# Side-chain swaps in a minibinder against a class-I glutamine amidotransferase

The starting design was a 63-residue minibinder with two helices joined by a loop, modelled against a class-I glutamine amidotransferase from Gammaproteobacteria. Its second helix lay along a largely hydrophobic surface, with the first helix and the loop touching the margins. All structures and binding effects described here, however plausible, were computed rather than measured.

Target sequence: MTRNRLLLVQTGTPPTAIRQAHGDLPRWFRTLLAPWQTQLTTVRVFEDEPLPTPDNQTLAVLTGSWAMVTDRLAWSERTADWIRQAVAIDMPLFGVCYGHQLMAHALGGEVAYHPGGRESGSQTITLSPWGVDDPLLSGLPATFPAHLSHLQTVTRLPEGATVLAASSHDPHQIVRYGPHAVSTQFHPEFTAR

Starting binder sequence: MKKLKLSKEIKELLDKLKKKIDDLKKKDVDLFDGENPYDFFVYLLLPIIFESVYYYYYYYYYF

Structure prediction before any mutation:
Amino acid sequence: MTRNRLLLVQTGTPPTAIRQAHGDLPRWFRTLLAPWQTQLTTVRVFEDEPLPTPDNQTLAVLTGSWAMVTDRLAWSERTADWIRQAVAIDMPLFGVCYGHQLMAHALGGEVAYHPGGRESGSQTITLSPWGVDDPLLSGLPATFPAHLSHLQTVTRLPEGATVLAASSHDPHQIVRYGPHAVSTQFHPEFTAR
Amino acid sequence: MKKLKLSKEIKELLDKLKKKIDDLKKKDVDLFDGENPYDFFVYLLLPIIFESVYYYYYYYYYF
């Protein structure tokens, strides 16, 4: 069986000035995914566009947002329900920033404002022992610098999830929830800040 | 001196990441491998990491 649908689940757009200067996160992913553009469908869940029923012919990427998972907006909670359905059938999911936090929330973890405040600027990323061994991170150095910016963090992982990478401020920078479900707090759109 | 040394280390990392990304682009990546979407997830993740490290390098070098 071959999958033939790529979903870009869009959870928001940047403020107008940032979008005009640096583009939208879905645009960045569309550029990266251009070789598969005939299979690509974007769903703007924050504007109440419906998600198709999860199936094993689909792979989905969940994008970032300036929204807060803790606000429990109706579209966000519906998307969390959809994530649970997708994971239940082992449909591949990749979450970025807001998508990372929403996946953790959907699967039983916890998201909150970090008590130490926004993680912003230069940080050292460290691979966990599980991250060093995970093929996803093969060839990456055990530590590397990165520019990070986020207000909220996953404060508690879902049962059975594994941390693959951390910073000193946020212990859950890259997380694996299962064989086909991964997410990262990193976010390309903040590189425009 | 410290800024120059760090700049060299970051540049080497960026070159390494770029090479891995380019190597992935040359592979016949099956986006929709039903058993394991591993190569596709790497294809998504490495450019994200590259951008975060590149942005760090840009700010550190110019500011």

1. Binder Asp33, which grazed target Arg3, was swapped to Ser, and Ile48, which packed against target Trp28, Phe94, Val96, Phe186 and Pro188, to Trp. With these swaps, binding was predicted to be far poorer. Ser33 brushed the target's first three residues. Trp48 touched target Phe186, His187 and Pro188 but left the other partners, suggesting that the indole was too large for the pocket.

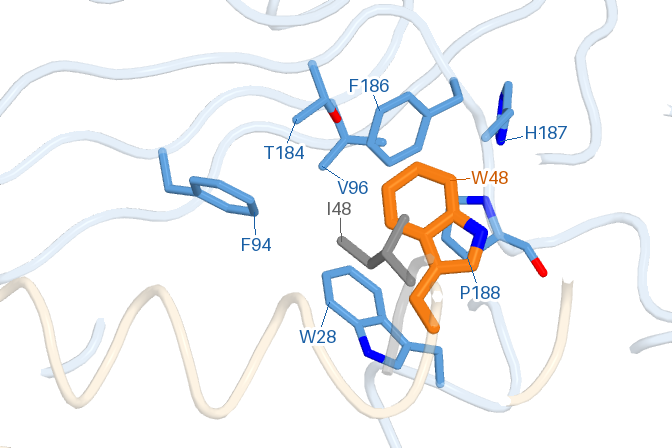
Ile48 to Trp, with the old side chain gray, the new one orange and target residues, including Trp28, Phe94 and Phe186, blue. In every panel, a dashed line is a polar contact in that particular model; the text follows the consensus of the predictions, so the two can differ.

2. Binder Leu31, resting on target Trp36, was swapped to Arg, and Leu44, resting on target Phe94, to Phe. Judged against the starting design, the pair conferred greatly diminished predicted binding. The mutant could not be placed reliably, so no contacts explained the result; crowding at position 44 was one possibility.

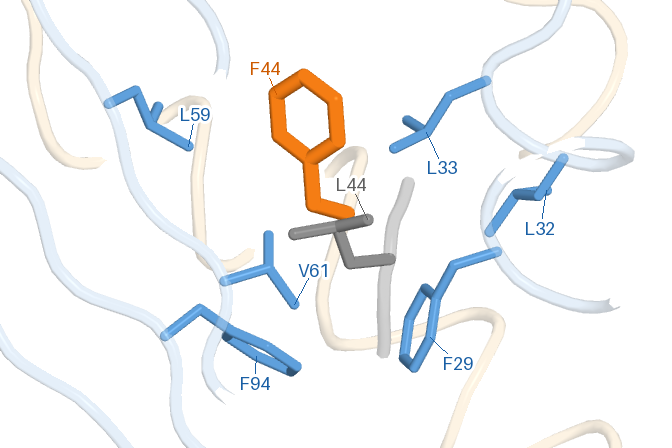
Leu44 to Phe, overlaid on the earlier pose, near target Leu33, Val61 and Phe94.

3. Binder Tyr43, which touched target Leu32 and Trp36 and hydrogen-bonded to the Leu32 backbone, was swapped to Phe. In the model, this mutant seemed to bind more strongly, and it became the best design so far. Phe43 kept both packing partners, and binder Leu44 gained target Val61. The hydroxyl was apparently dispensable in this nonpolar setting.

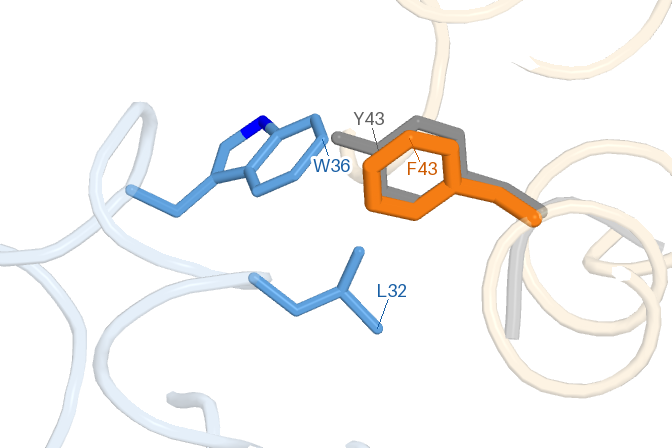
Tyr43 to Phe beside target Leu32 and Trp36.

4. Phe32 in the binder's loop, which contacted target Arg3 through Leu6, Trp36, Gln39 and Leu59, was swapped to Lys. The change seemed to hurt predicted binding. Lys32 only skimmed target Met1 and Thr2. A flexible cation was probably a poor substitute for a ring lodged among hydrophobic groups and arginines.

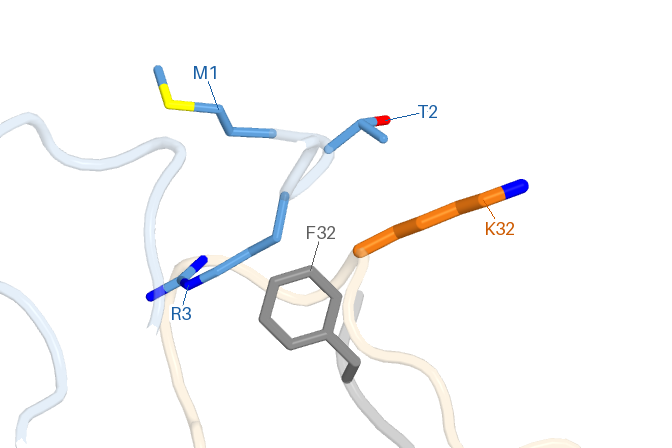
Phe32 to Lys near target Met1, Thr2 and Arg3, with the old binder overlaid on the new pose.

5. Three binder swaps came together: Leu17 to Ile, Gly34 to Asp and Tyr38 to Asp. The old residues respectively grazed target Leu140, made a backbone hydrogen bond to target Arg3 and lay against target Pro135. Introducing the swaps was predicted to raise binding, and all were carried forward. Ile17 packed against target Leu140, Asp34 kept the backbone bond, and Asp38 formed a salt bridge with target Arg176. That charge pair plausibly contributed, although no swap was tested alone.

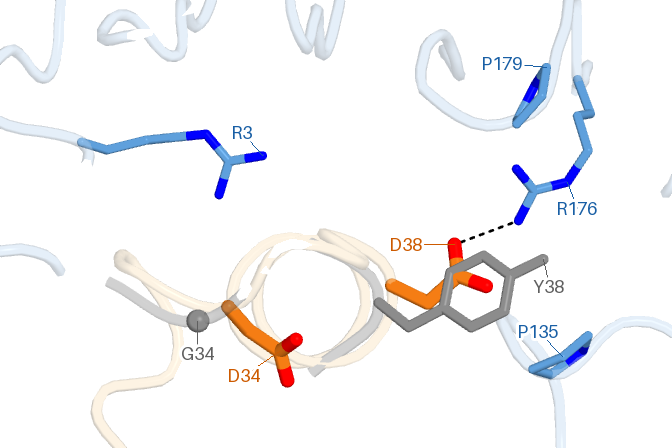
Tyr38 to Asp and Gly34 to Asp, with target Arg3, Pro135 and Arg176.

6. Binder Lys16, hydrogen-bonded to the backbone of target Gly139, was swapped to Met, and Ser52, which touched target Phe186 and shared a backbone hydrogen bond with His147, to Asn. With both made, binding was expected to be comparable, and neither was kept. Met16 traded its bond for packing against target Leu140, while Asn52 added a bond to the target His187 backbone. Gains and losses may have balanced.

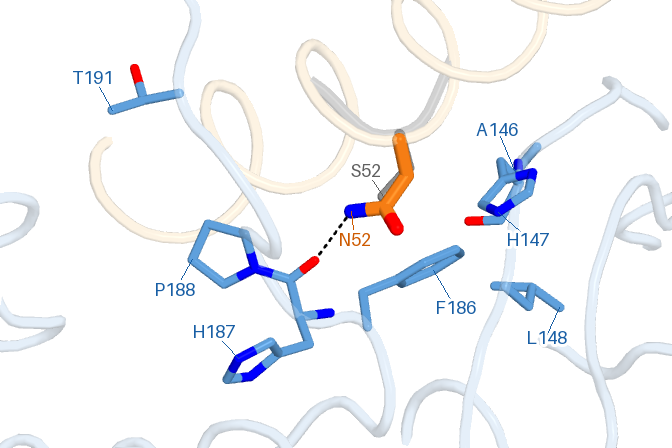
Ser52 to Asn near target His147, Phe186 and His187.

7. Binder Leu46, in marginal contact with target Leu140, was swapped to Thr, and Ser52, beside target His147 and Phe186, again to Asn. Against the best design so far, the pair gave much weaker computed binding. No dependable pose emerged, leaving the cause unresolved.

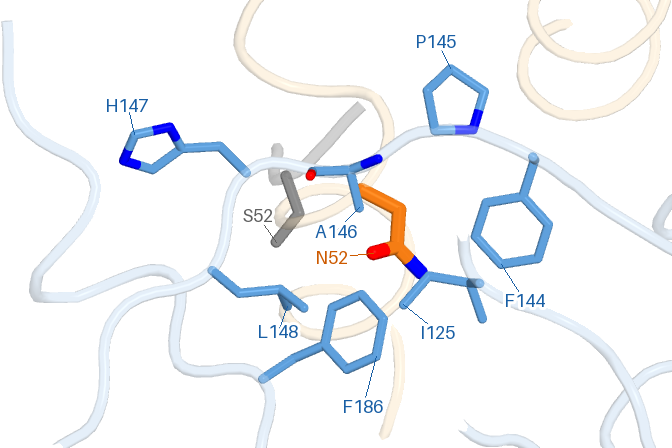
Ser52 to Asn, overlaid on the earlier pose, near target Phe144, His147 and Phe186.

8. Binder Ile49 and Val53, both against target Phe144, were swapped to Trp and Ile respectively, and Tyr55, against target His147 and Thr191, to Ser. This mutant appeared to bind far less strongly in the model. Trp49 reached target Leu137, Leu140 and Phe144, but Ile53 had no stable partner and Ser55 merely brushed target Ala192. The first helix also lost contacts, perhaps displaced by the indole, although removing the tyrosine ring could equally have mattered.

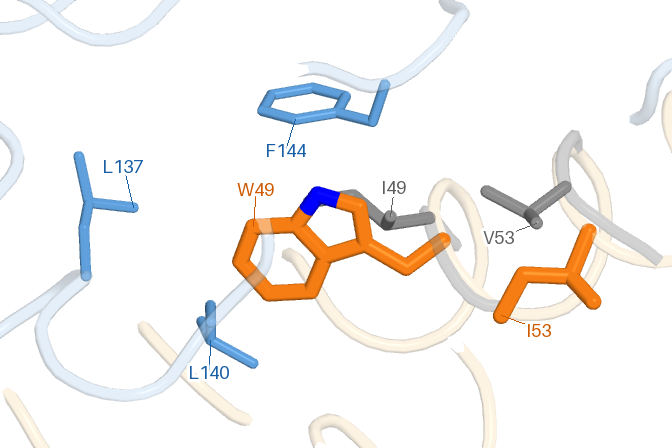
Ile49 to Trp and Val53 to Ile near target Leu137, Leu140 and Phe144, with the old binder overlaid on the new pose.

9. The binder swaps were Asp30 to Ile, Asp33 to Met and Leu44 to Trp. The aspartates had hydrogen-bonded to target Trp36 and the Arg3 backbone respectively, and the leucine had touched target Val61 and Phe94. The combination seemed to hurt predicted binding severely, and the binder's position became uncertain. As in mutant 2, an aromatic ring may not have fitted at position 44, but neither mutant isolated that effect.

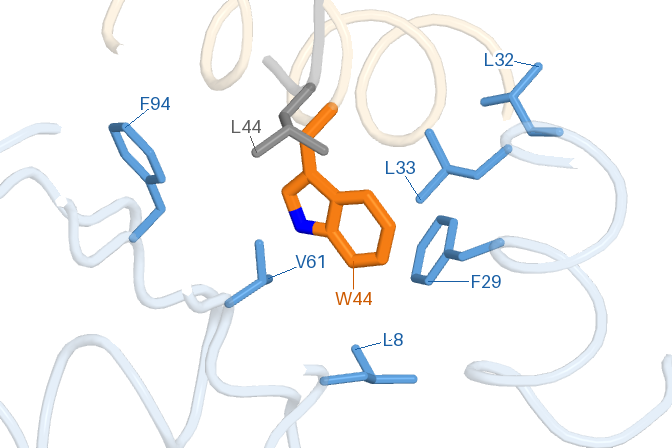
Leu44 to Trp among target Phe29, Val61 and Phe94.

10. Binder Ser52, which contacted target His147 and Phe186, was swapped to Asn alone. Introducing it was predicted to lower binding sharply. The model yielded no trustworthy pose, so contacts could not explain the contrast with mutant 6. The loss in mutant 7 therefore need not have come from binder Thr46.

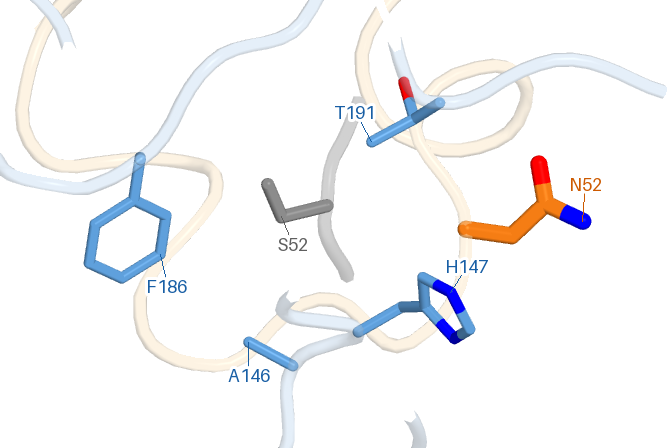
Ser52 to Asn, overlaid on the earlier pose, near target His147, Phe186 and Thr191.

11. Binder Lys5, which had no persistent target contact, was swapped to Phe, and Val42, against target Leu136, to Ala. With these swaps, binding was predicted to be better, and the mutant became the best design so far. Phe5 settled against target Thr124, Thr143, Phe144 and Pro145, binder Lys3 gained a hydrogen bond to target Thr143, and Ala42 only just reached target Leu136. The ring may have anchored the binder's N-terminus, though its effect was not separated from that of Ala42.

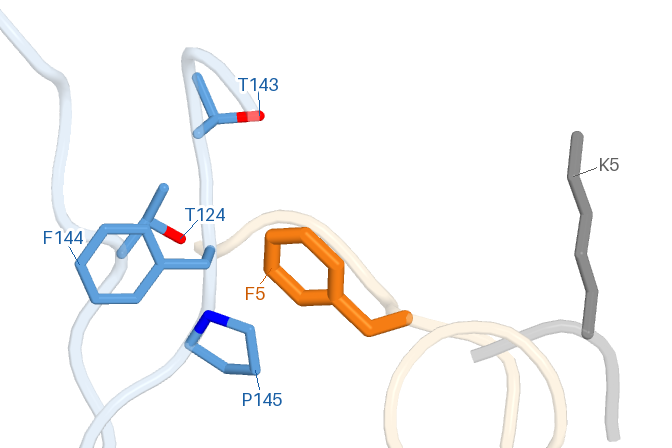
Lys5 to Phe near target Thr124, Thr143, Phe144 and Pro145, with the old binder overlaid on the new pose.

12. In this new background, binder Ser52, still against target His147 and Phe186, was swapped to Asn. The modelled mutant seemed to bind about as strongly as the best design so far and was not retained. Asn52 added a hydrogen bond to the target His187 backbone, while binder Tyr55 lost target Thr191. These contacts did not explain the difference from mutant 10.

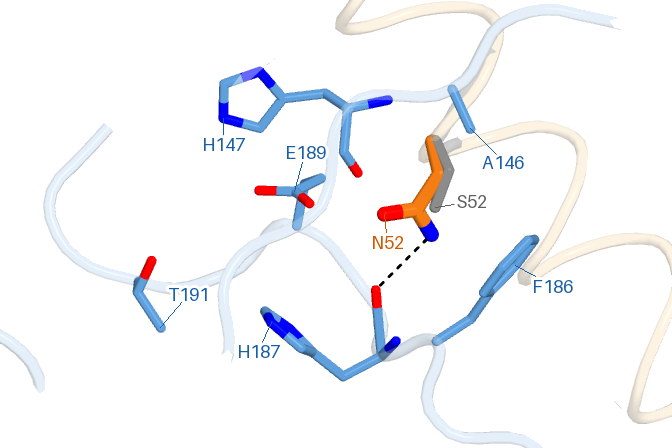
Ser52 to Asn with target His147, His187 and Thr191.

13. Binder Leu31, on target Trp36, was swapped to Pro, and Ser52, on target His147 and Phe186, to Asn. The changes appeared to harm computed binding. Asn52 again bonded to target His187, and Pro31 touched target Leu6 and Trp36, but binder Asp30 and Phe32 lost their hydrogen bonds to the target. Since Asn52 alone was neutral in this background, proline had probably distorted the loop.

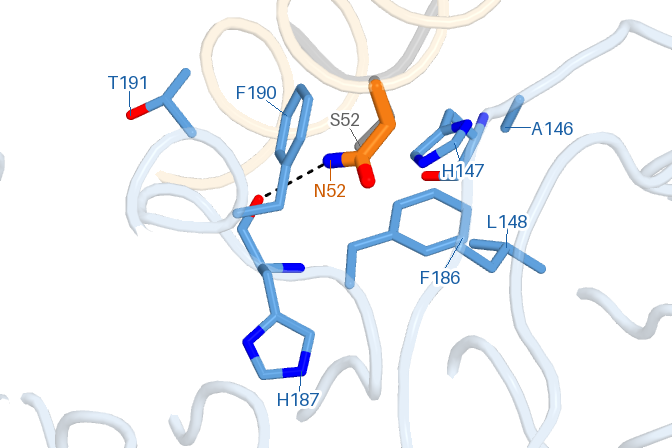
Ser52 to Asn beside target His147, Phe186 and His187.

14. The binder swaps were Lys3 to Arg, Ile10 to Phe and Leu13 to Met. Lys3 had hydrogen-bonded to target Thr143, Ile10 had touched target Pro145, and Leu13 had touched target Pro141 and Phe144. Introducing all three was expected to lower binding. Phe10 and Met13 kept those partners, with Met13 adding target Pro145, but Arg3 made no lasting contact and binder Phe5 lost most of its packing. The altered helix residues may have crowded that ring out.

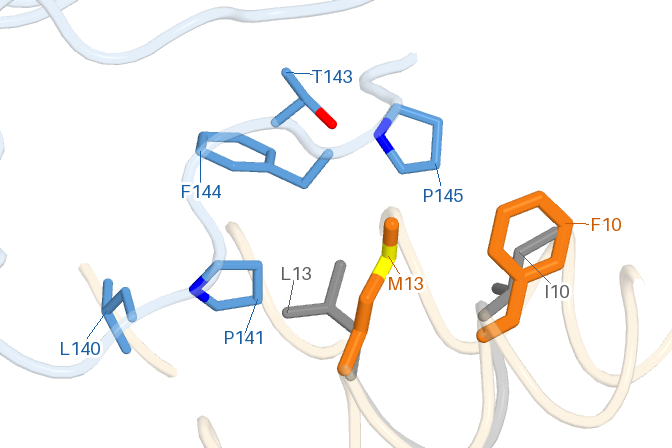
Leu13 to Met and Ile10 to Phe near target Pro141, Phe144 and Pro145.

15. Binder Lys27, without a stable target partner, was swapped to Arg, and Asp30, hydrogen-bonded to target Trp36, to Ser. With both made, predicted binding was comparable, and neither was kept. Neither new residue engaged the target consistently, but binder Val29 gained packing against target Pro35 and a backbone bond to Trp36, possibly offsetting the lost loop contacts.

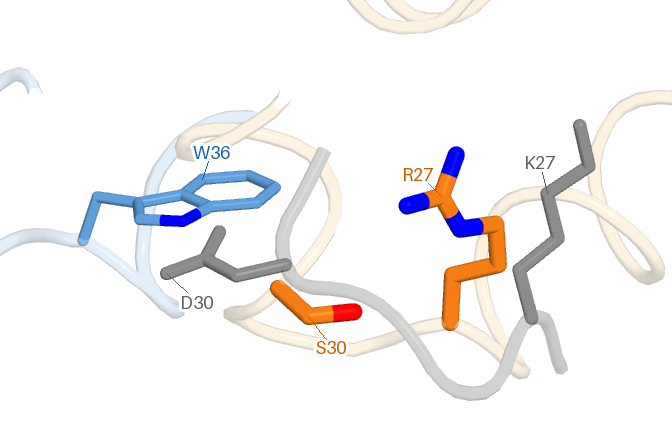
Asp30 to Ser and Lys27 to Arg, with target Trp36.

16. The binder swaps were Leu13 to Met, Leu45 to Phe and Tyr55 to Ala. Leu13 had touched target Pro141 and Phe144; Leu45, target Phe94, Leu136, Ile174 and Thr184; and Tyr55, target His147, Thr191 and the Ala192 backbone. Judged against the best design so far, the set conferred diminished predicted binding. Met13 kept the same partners and Phe45 added target Leu137, but Ala55 retained only target His147, and the binder's N-terminus lost contacts. Those losses plausibly outweighed the added packing, though no single swap could be blamed.

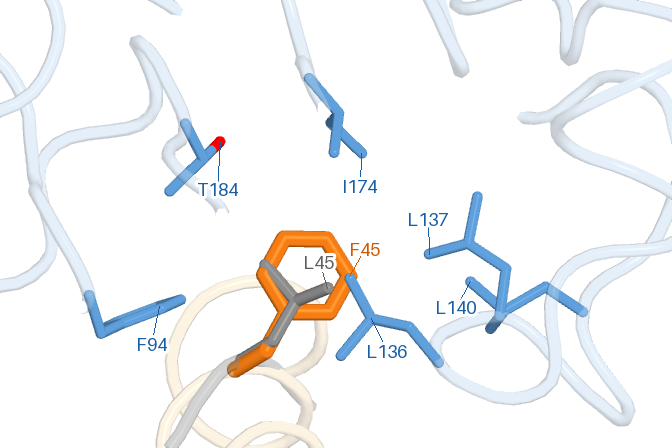
Leu45 to Phe among target Phe94, Leu136, Leu137 and Ile174.

Mutant 11 was the best design overall, with a confidently modelled interface and far better predicted binding than the start. It carried Lys5 to Phe, Leu17 to Ile, Gly34 to Asp, Tyr38 to Asp, Val42 to Ala and Tyr43 to Phe.

Final binder sequence: MKKLFLSKEIKELLDKIKKKIDDLKKKDVDLFDDENPDDFFAFLLLPIIFESVYYYYYYYYYF

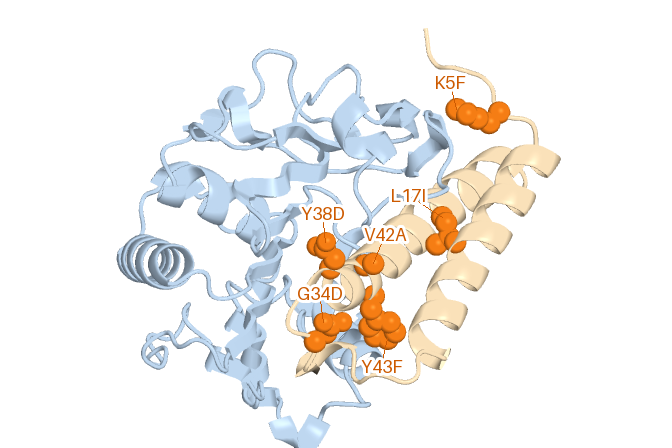
The final complex, with the target pale blue, the binder pale orange and side chains that differ from the start as orange spheres.

The predictions favored a hydrophobic face on the binder's second helix, with phenylalanines at 40, 41 and 43 and medium-sized aliphatic residues at 44, 45 and 48 around target Phe94. Binder rings flanked this core: Phe5 near target Pro145, Phe32 against the target's N-terminal segment, and Tyr55 on target His147 and Thr191. The preferred design also placed an acid at 38 opposite target Arg176 and kept Ser52, where Asn never improved predicted binding. Changes to avoid, mostly tested only in combination, were aromatic bulk at binder positions 10, 44, 45, 48 and 49, proline at 31, and removal of the rings at 32 and 55.